# A helical minibinder against Osmotically-inducible protein Y

The starting design was a 73-residue minibinder that laid two helices against bacterial Osmotically-inducible protein Y.

Target sequence: MRTIYGFARLLAVLALFATFQGCTTTQSHESTGQYVDDSVITSKVKAAIVNDMALKGLQINVKTYQGVVQLSGFVNSAANASKAEELARGVQGVTEVHNDLIVKGQ

Starting binder sequence: SLLQDMLFENFLDIRRVRRQRRAARRMKRAARRAGDPRMARMAAGRERAFERVERAYLEEHRVLREVIREEAA

A model of the two together, with the target as the first chain:
Amino acid sequence: MRTIYGFARLLAVLALFATFQGCTTTQSHESTGQYVDDSVITSKVKAAIVNDMALKGLQINVKTYQGVVQLSGFVNSAANASKAEELARGVQGVTEVHNDLIVKGQ
Amino acid sequence: SLLQDMLFENFLDIRRVRRQRRAARRMKRAARRAGDPRMARMAAGRERAFERVERAYLEEHRVLREVIREEAA
């Protein structure tokens, strides 16, 4: 039980997790595979937005958790808010889009 | 500029995920030397997972560079 220090493997694993975020073992409970999928989705949504002529100049934040994309920030029209959502939904792996974009007047 | 800020953030993401991939590869090799095949398989899986993220970030990088290039023209 207190084979106190059998130990190099456990310490190495704990040190790896501690060097980045501390306590990541108790966070979101997202598996490594899910985290990787969410990171890929986020990157692809960002790329789609920046490649769009109407959206590339807007500050749109993209976050993904378990296939759910959250869009936040500011757009200049309701049409562009809808376009950003459509682009996000078109990315493989997206199961839901939470569109929290705020339309600011022109 | 917004595009330059996005490119810089993307560069940091690439650097971070490369470190994560290399760390997973080191763990895989250490597990093999220790005769721990379960840990080695887990670490190999992590290495491949981070490779997928790295490829996505590199594609984002290409898109950002192309958009920036088009704006400069």

The binder's second helix ran along a target helix, from target T32 past V36, V40 and S43 to V50 and N51, and binder E71 formed a salt bridge with target K56 in the loop beyond. On the first helix, binder L2 rested against target G57, L58 and Q59, binder M6 met target V50, and binder R16 hydrogen-bonded to target Y35. All structures and effects on binding described here came from computational prediction, not laboratory measurement.

## Around the target's K56 loop

The first candidate combined E9→N and E71→K, and its predicted affinity fell far below that of the start. Binder E9 had grazed target K46, while E71 had paired with target K56. The variant could not be placed reliably. A lysine facing another lysine plausibly turned attraction into repulsion, although the two substitutions were not separated.

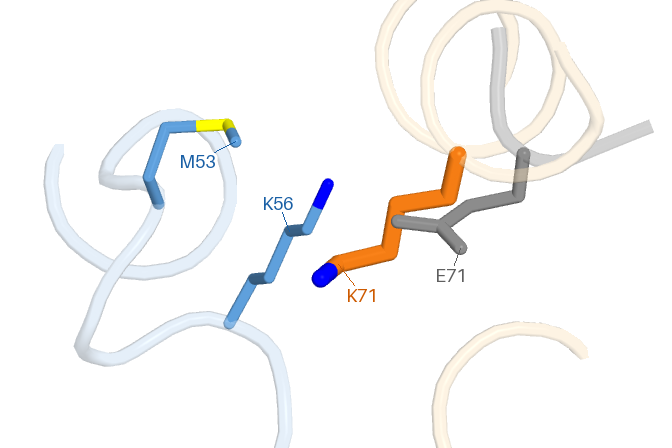
E71→K overlaid on the earlier pose near target M53 and K56, with the old side chain gray, the new one orange and target residues blue. Each close-up shows one of several predicted models, with close polar atoms joined by dashes; only those that persist from model to model count as bonds in the text.

With R52→S and E71→D, predicted recognition of the target was poorer than for the start, still the current lead. Binder R52 had lain against target V36, and no dependable pose emerged for the variant. Aspartate preserved the charge at position 71, but both new side chains were shorter and may have lacked reach.

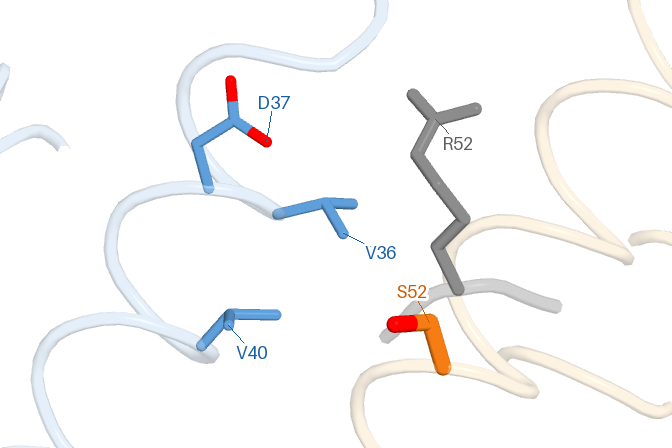
R52→S beside target V36, D37 and V40.

Against the current lead, L2→W won on predicted affinity by a wide margin. Tryptophan retained leucine's contacts with target L58 and Q59, though not G57, and the binder shifted. Binder L3 now met target V50, binder M6 reached target K46, and binder F50 settled on target V36. The large ring may therefore have helped by reseating both helices. This candidate became the current lead.

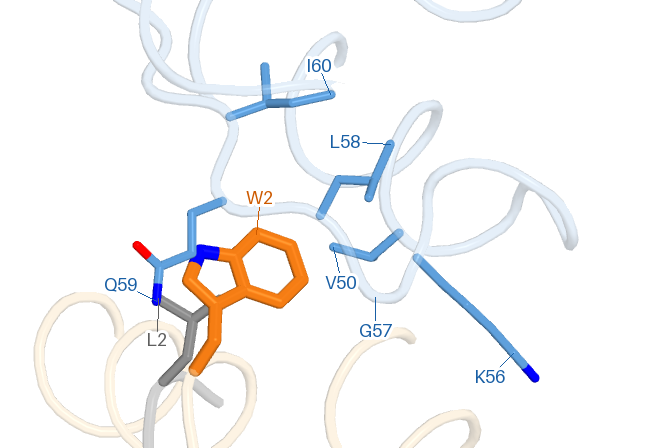
L2→W with target V50 and K56 through I60.

With Y57→S and E71→W, the interface was predicted to bind far worse. The pair removed an aromatic ring from against target S43 and the acidic partner of target K56. Either loss could have mattered, and there was no reliable pose to distinguish them.

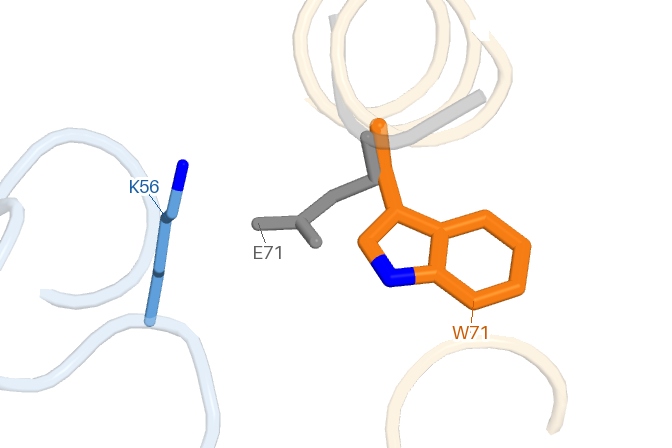
E71→W overlaid on the earlier pose beside target K56.

W2→Y was predicted to make the binder less potent than the current lead. Tyrosine still touched target L58 and Q59 and added a hydrogen bond to the backbone of target I60. However, binder M6 lost its contact with target K46, as did binder E9, which formed a salt bridge there in the lead. The local gain apparently did not repay those losses.

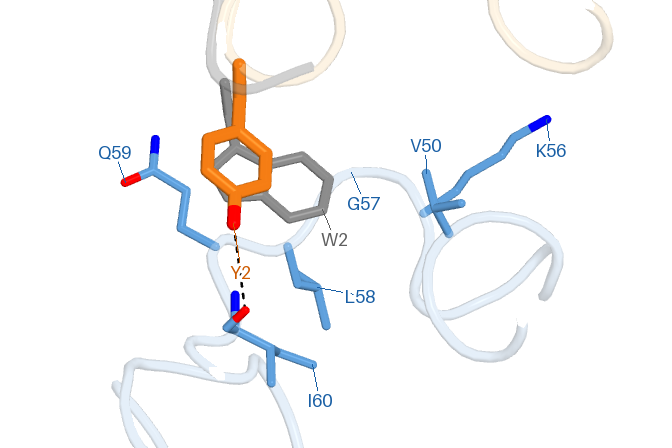
W2→Y with target V50 and K56 through I60.

When W2→Y was paired with F50→L, computed affinity dropped sharply relative to the current lead. Tyrosine made the same contacts as before, but leucine lost phenylalanine's hold on target V36. The binder moved, parting its M6 from target V50 and its E9 from target K46. Since W2→Y alone had cost less, the ring at binder position 50 probably provided useful support.

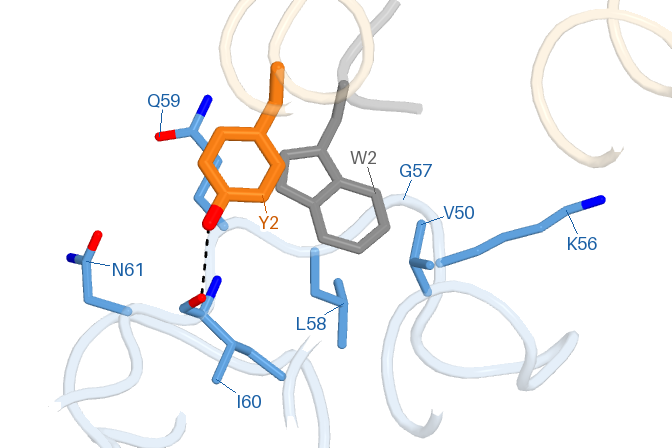
W2→Y in the double variant, with target V50 and K56 through N61.

## Along the target helix, from Y35 to N51

In the E60→W variant, modelled recognition was far poorer. Binder E60 had hydrogen-bonded to target S43 and leaned on target K46, whereas the variant had no trustworthy pose. Tryptophan cannot accept hydrogen bonds as a carboxylate does, and it may also have been too bulky for this central site.

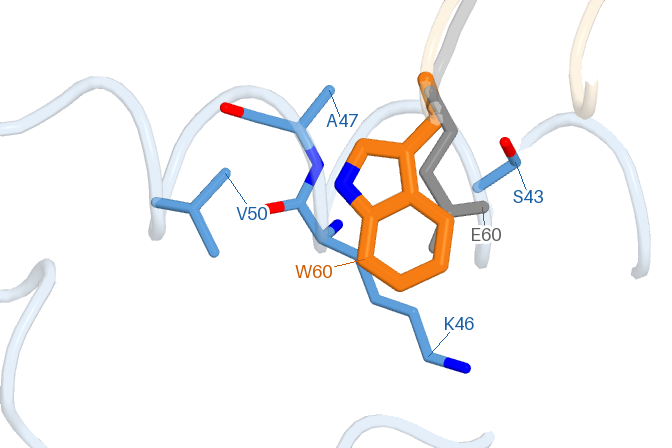
E60→W overlaid on the earlier pose with target S43, K46, A47 and V50.

V63→G lost heavily to the current lead on predicted affinity. Valine had sat against target N51, and without it the binder's placement was uncertain. Glycine offers no side chain for packing and tends to loosen helices, either of which could explain the result.

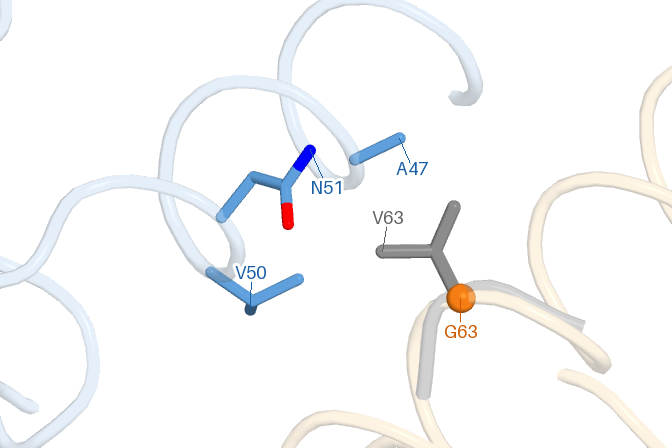
V63→G overlaid on the earlier pose with target A47, V50 and N51.

For R16→E, the interface was computed to bind much worse. Arginine had only brushed target Y35 in the lead; glutamate made no lasting contact, and the pose changed. So light a contact hardly explained so large a penalty, though the charge reversal may have acted at longer range.

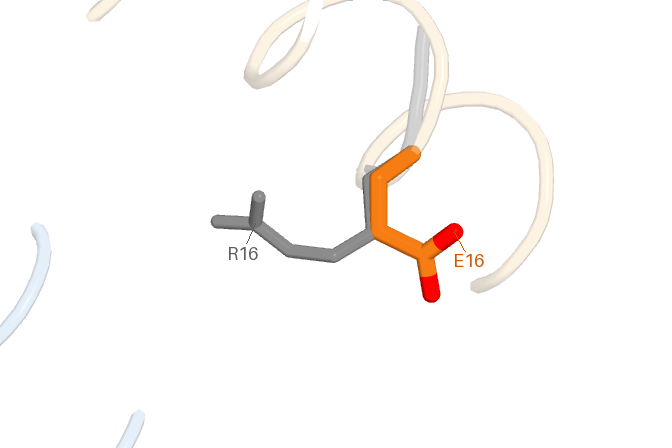
R16→E with the old binder overlaid on the new pose and no target residue near enough to draw.

Together, E9→W and A56→L were expected to leave the binder far less potent. Binder E9 had paired with target K46, while A56 had nestled against target V40 and hydrogen-bonded through its backbone to target S43. No convincing pose was found. Loss of the charge pair and crowding at a close approach were both possible causes.

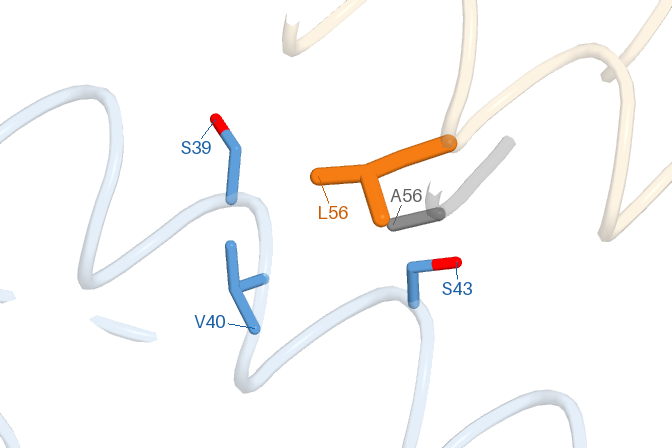
A56→L beside target S39, V40 and S43.

Predicted affinity decreased greatly after A56→E and L64→V. Glutamate kept alanine's contacts and added a salt bridge to target K44, and binder M27 picked up target F20. Yet the shorter V64 scarcely reached target V50, where leucine had packed, and binder M6 left target K46. Thinner hydrophobic packing may have outweighed the new interactions.

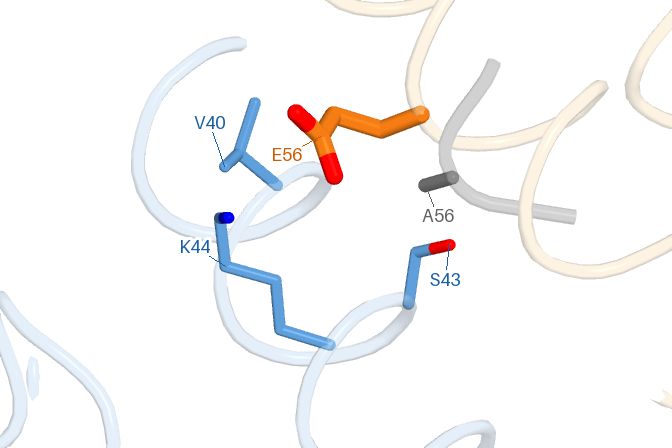
A56→E beside target V40, S43 and K44.

With D13→V and A56→T, computed recognition was much poorer. Binder D13 had made no persistent target contact, A56 had fitted against target V40 and S43, and the variant's pose was unresolved. Threonine might have crowded that fit, but both new residues also branch near the backbone, which suits helices poorly.

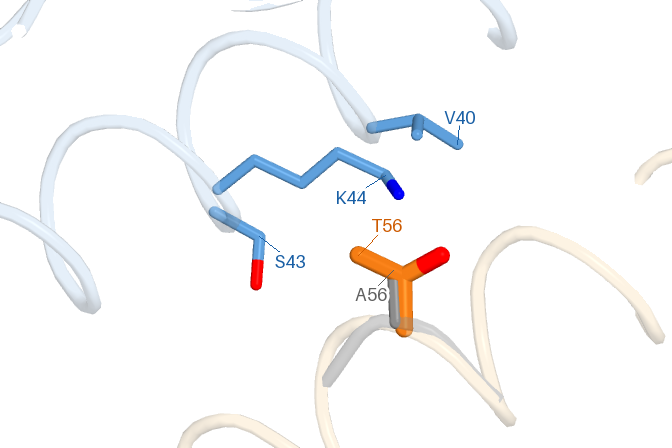
A56→T overlaid on the earlier pose with target V40, S43 and K44.

## The beginning of the binder's second helix

R38→F lost to the current lead on predicted affinity. Neither arginine nor phenylalanine touched the target consistently, so the contacts offered no explanation.

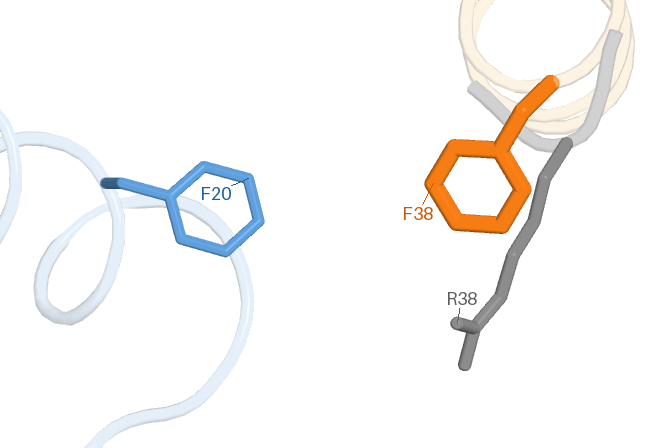
R38→F with target F20.

With R46→M and A49→G, the interface was predicted to bind better. Binder position 46 exchanged a hydrogen bond and packing at target T32 for contact with target F20, while position 49 went from resting on target V36 to skimming it. Flexible, nonpolar methionine suits an aromatic neighbour, but neither substitution was tried alone. Both were carried forward in the new lead.

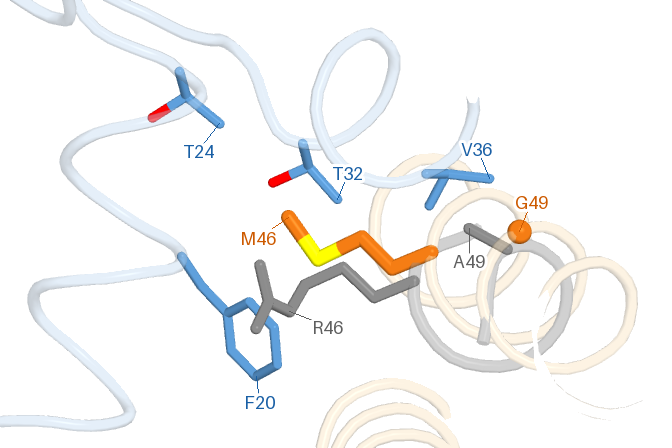
R46→M and A49→G with target F20, T24, T32 and V36.

## The target's S43 to N61 stretch

Y57→M with E71→Q was predicted to make the binder far less potent than this lead. Tyrosine had contacted target S43 and glutamate had bridged to target K56; the variant could not be positioned with confidence. Glutamine has roughly glutamate's size without its charge, so the result fitted a role for the salt bridge, though the missing ring could equally have contributed.

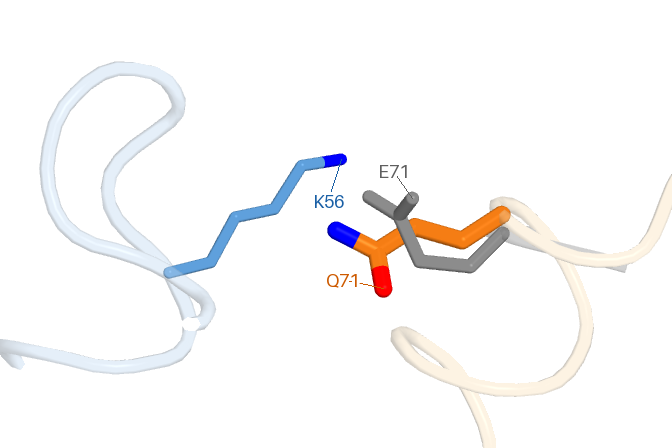
E71→Q overlaid on the earlier pose beside target K56.

Modelled affinity decreased following W2→F. In the current lead, tryptophan hydrogen-bonded to the backbone of target L58 and lay against target Q59 and N61. Phenylalanine touched target Q59 and I60 but had no side-chain donor. As tyrosine had also fallen short despite making a hydrogen bond, tryptophan's size and geometry seemed to matter.

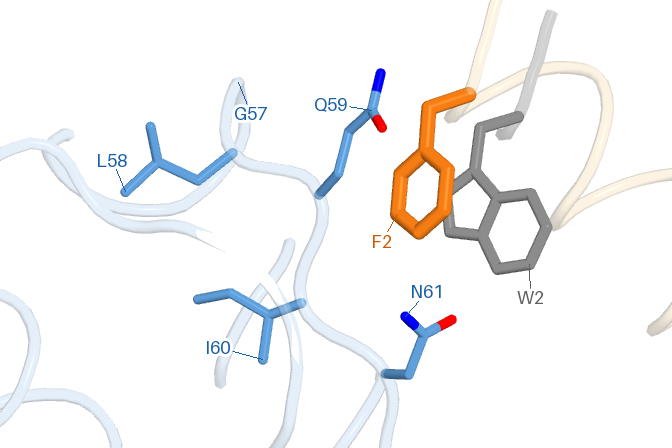
W2→F with target G57 through N61.

In the V63→M variant, predicted recognition was far poorer. Both side chains contacted target N51, leaving the penalty unexplained by contacts alone. Taken with the glycine result, it suggested a site with a narrow tolerance for size or shape.

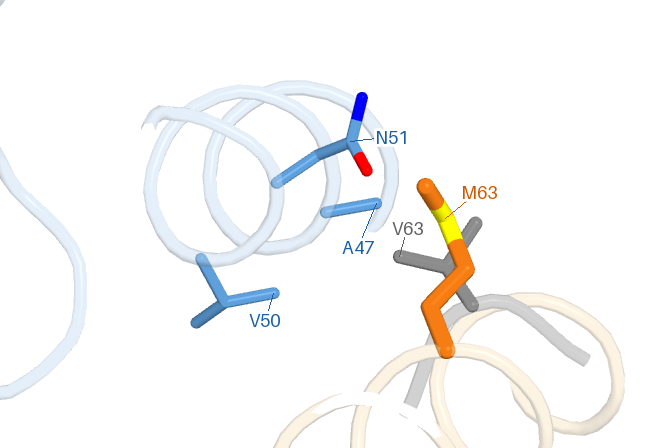
V63→M beside target A47, V50 and N51.

## Where the second helix meets the target helix

The candidate carrying M42→A and R52→V lost by a wide margin on computed affinity. Binder position 42 had no stable target contact before or after. Binder R52, however, had formed a salt bridge with target D37 in the current lead, whereas valine merely grazed target V40. Losing that pair was a plausible cause, although an effect of M42→A could not be excluded.

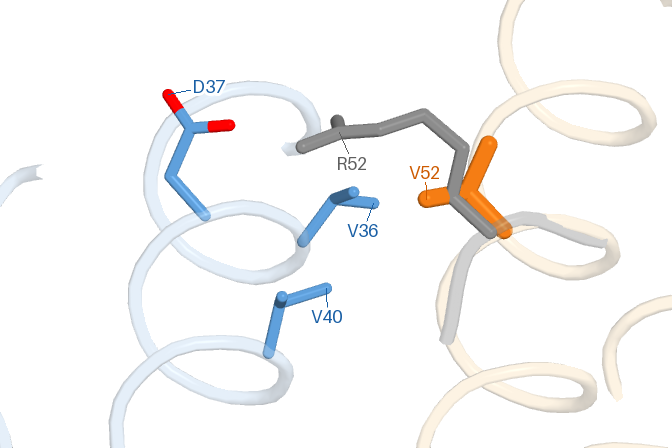
R52→V beside target V36, D37 and V40.

With V53→L and E66→R, the interface was predicted to bind better than the current lead's. Binder position 53 moved its packing from target V36 and S39 to S39 and V40. Arginine hydrogen-bonded to target N51, whereas glutamate had lacked a steady partner. Binder W2, F50 and V63 also gained contacts with target G57, T32 and V50, respectively. Longer side chains may have improved the overall fit, and both substitutions were kept.

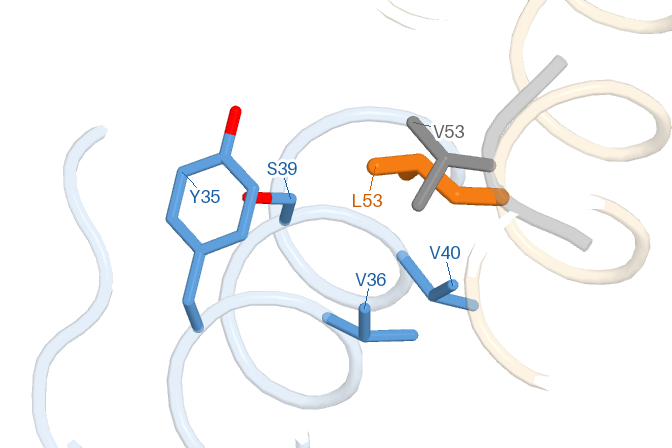
V53→L with target Y35, V36, S39 and V40.

## The whole interface

That candidate was the best overall. It carried L2→W, R46→M, A49→G, V53→L and E66→R, had a confidently modelled interface, and was predicted to bind far better than the start.

Final binder sequence: SWLQDMLFENFLDIRRVRRQRRAARRMKRAARRAGDPRMARMAAGMERGFERLERAYLEEHRVLRRVIREEAA

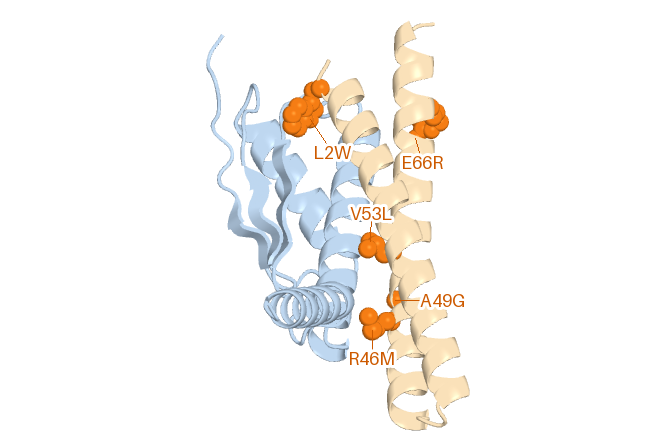
The final complex, with the target pale blue, the binder pale orange and side chains that differ from the start as orange spheres.

The predictions favored tryptophan at binder position 2, against target G57 to Q59, over leucine or smaller aromatics. Along the target helix, they favored an aromatic ring at binder position 50, a small alanine at 56 and a compact valine at 63. Binder L3, M6, V63, L64 and V67 formed a hydrophobic cluster around target V50. Support for binder A56, Y57 and L64, like that for M46, G49, L53 and R66, came only from paired substitutions, and M46 ended up against target T32 rather than F20.

Around this packing, the predictions favored matched polar partners: binder E60 with target S43, binder R16 with target Y35, and binder R66 with target N51. Paired substitutions also suggested keeping the salt bridges from binder E9, R52 and E71 to target K46, D37 and K56, respectively. The changes to avoid, on these predictions, were removing or reversing those charges, adding bulk at binder positions 56, 60 or 63, stripping position 63 to glycine, and accepting a new polar contact at the expense of packing elsewhere.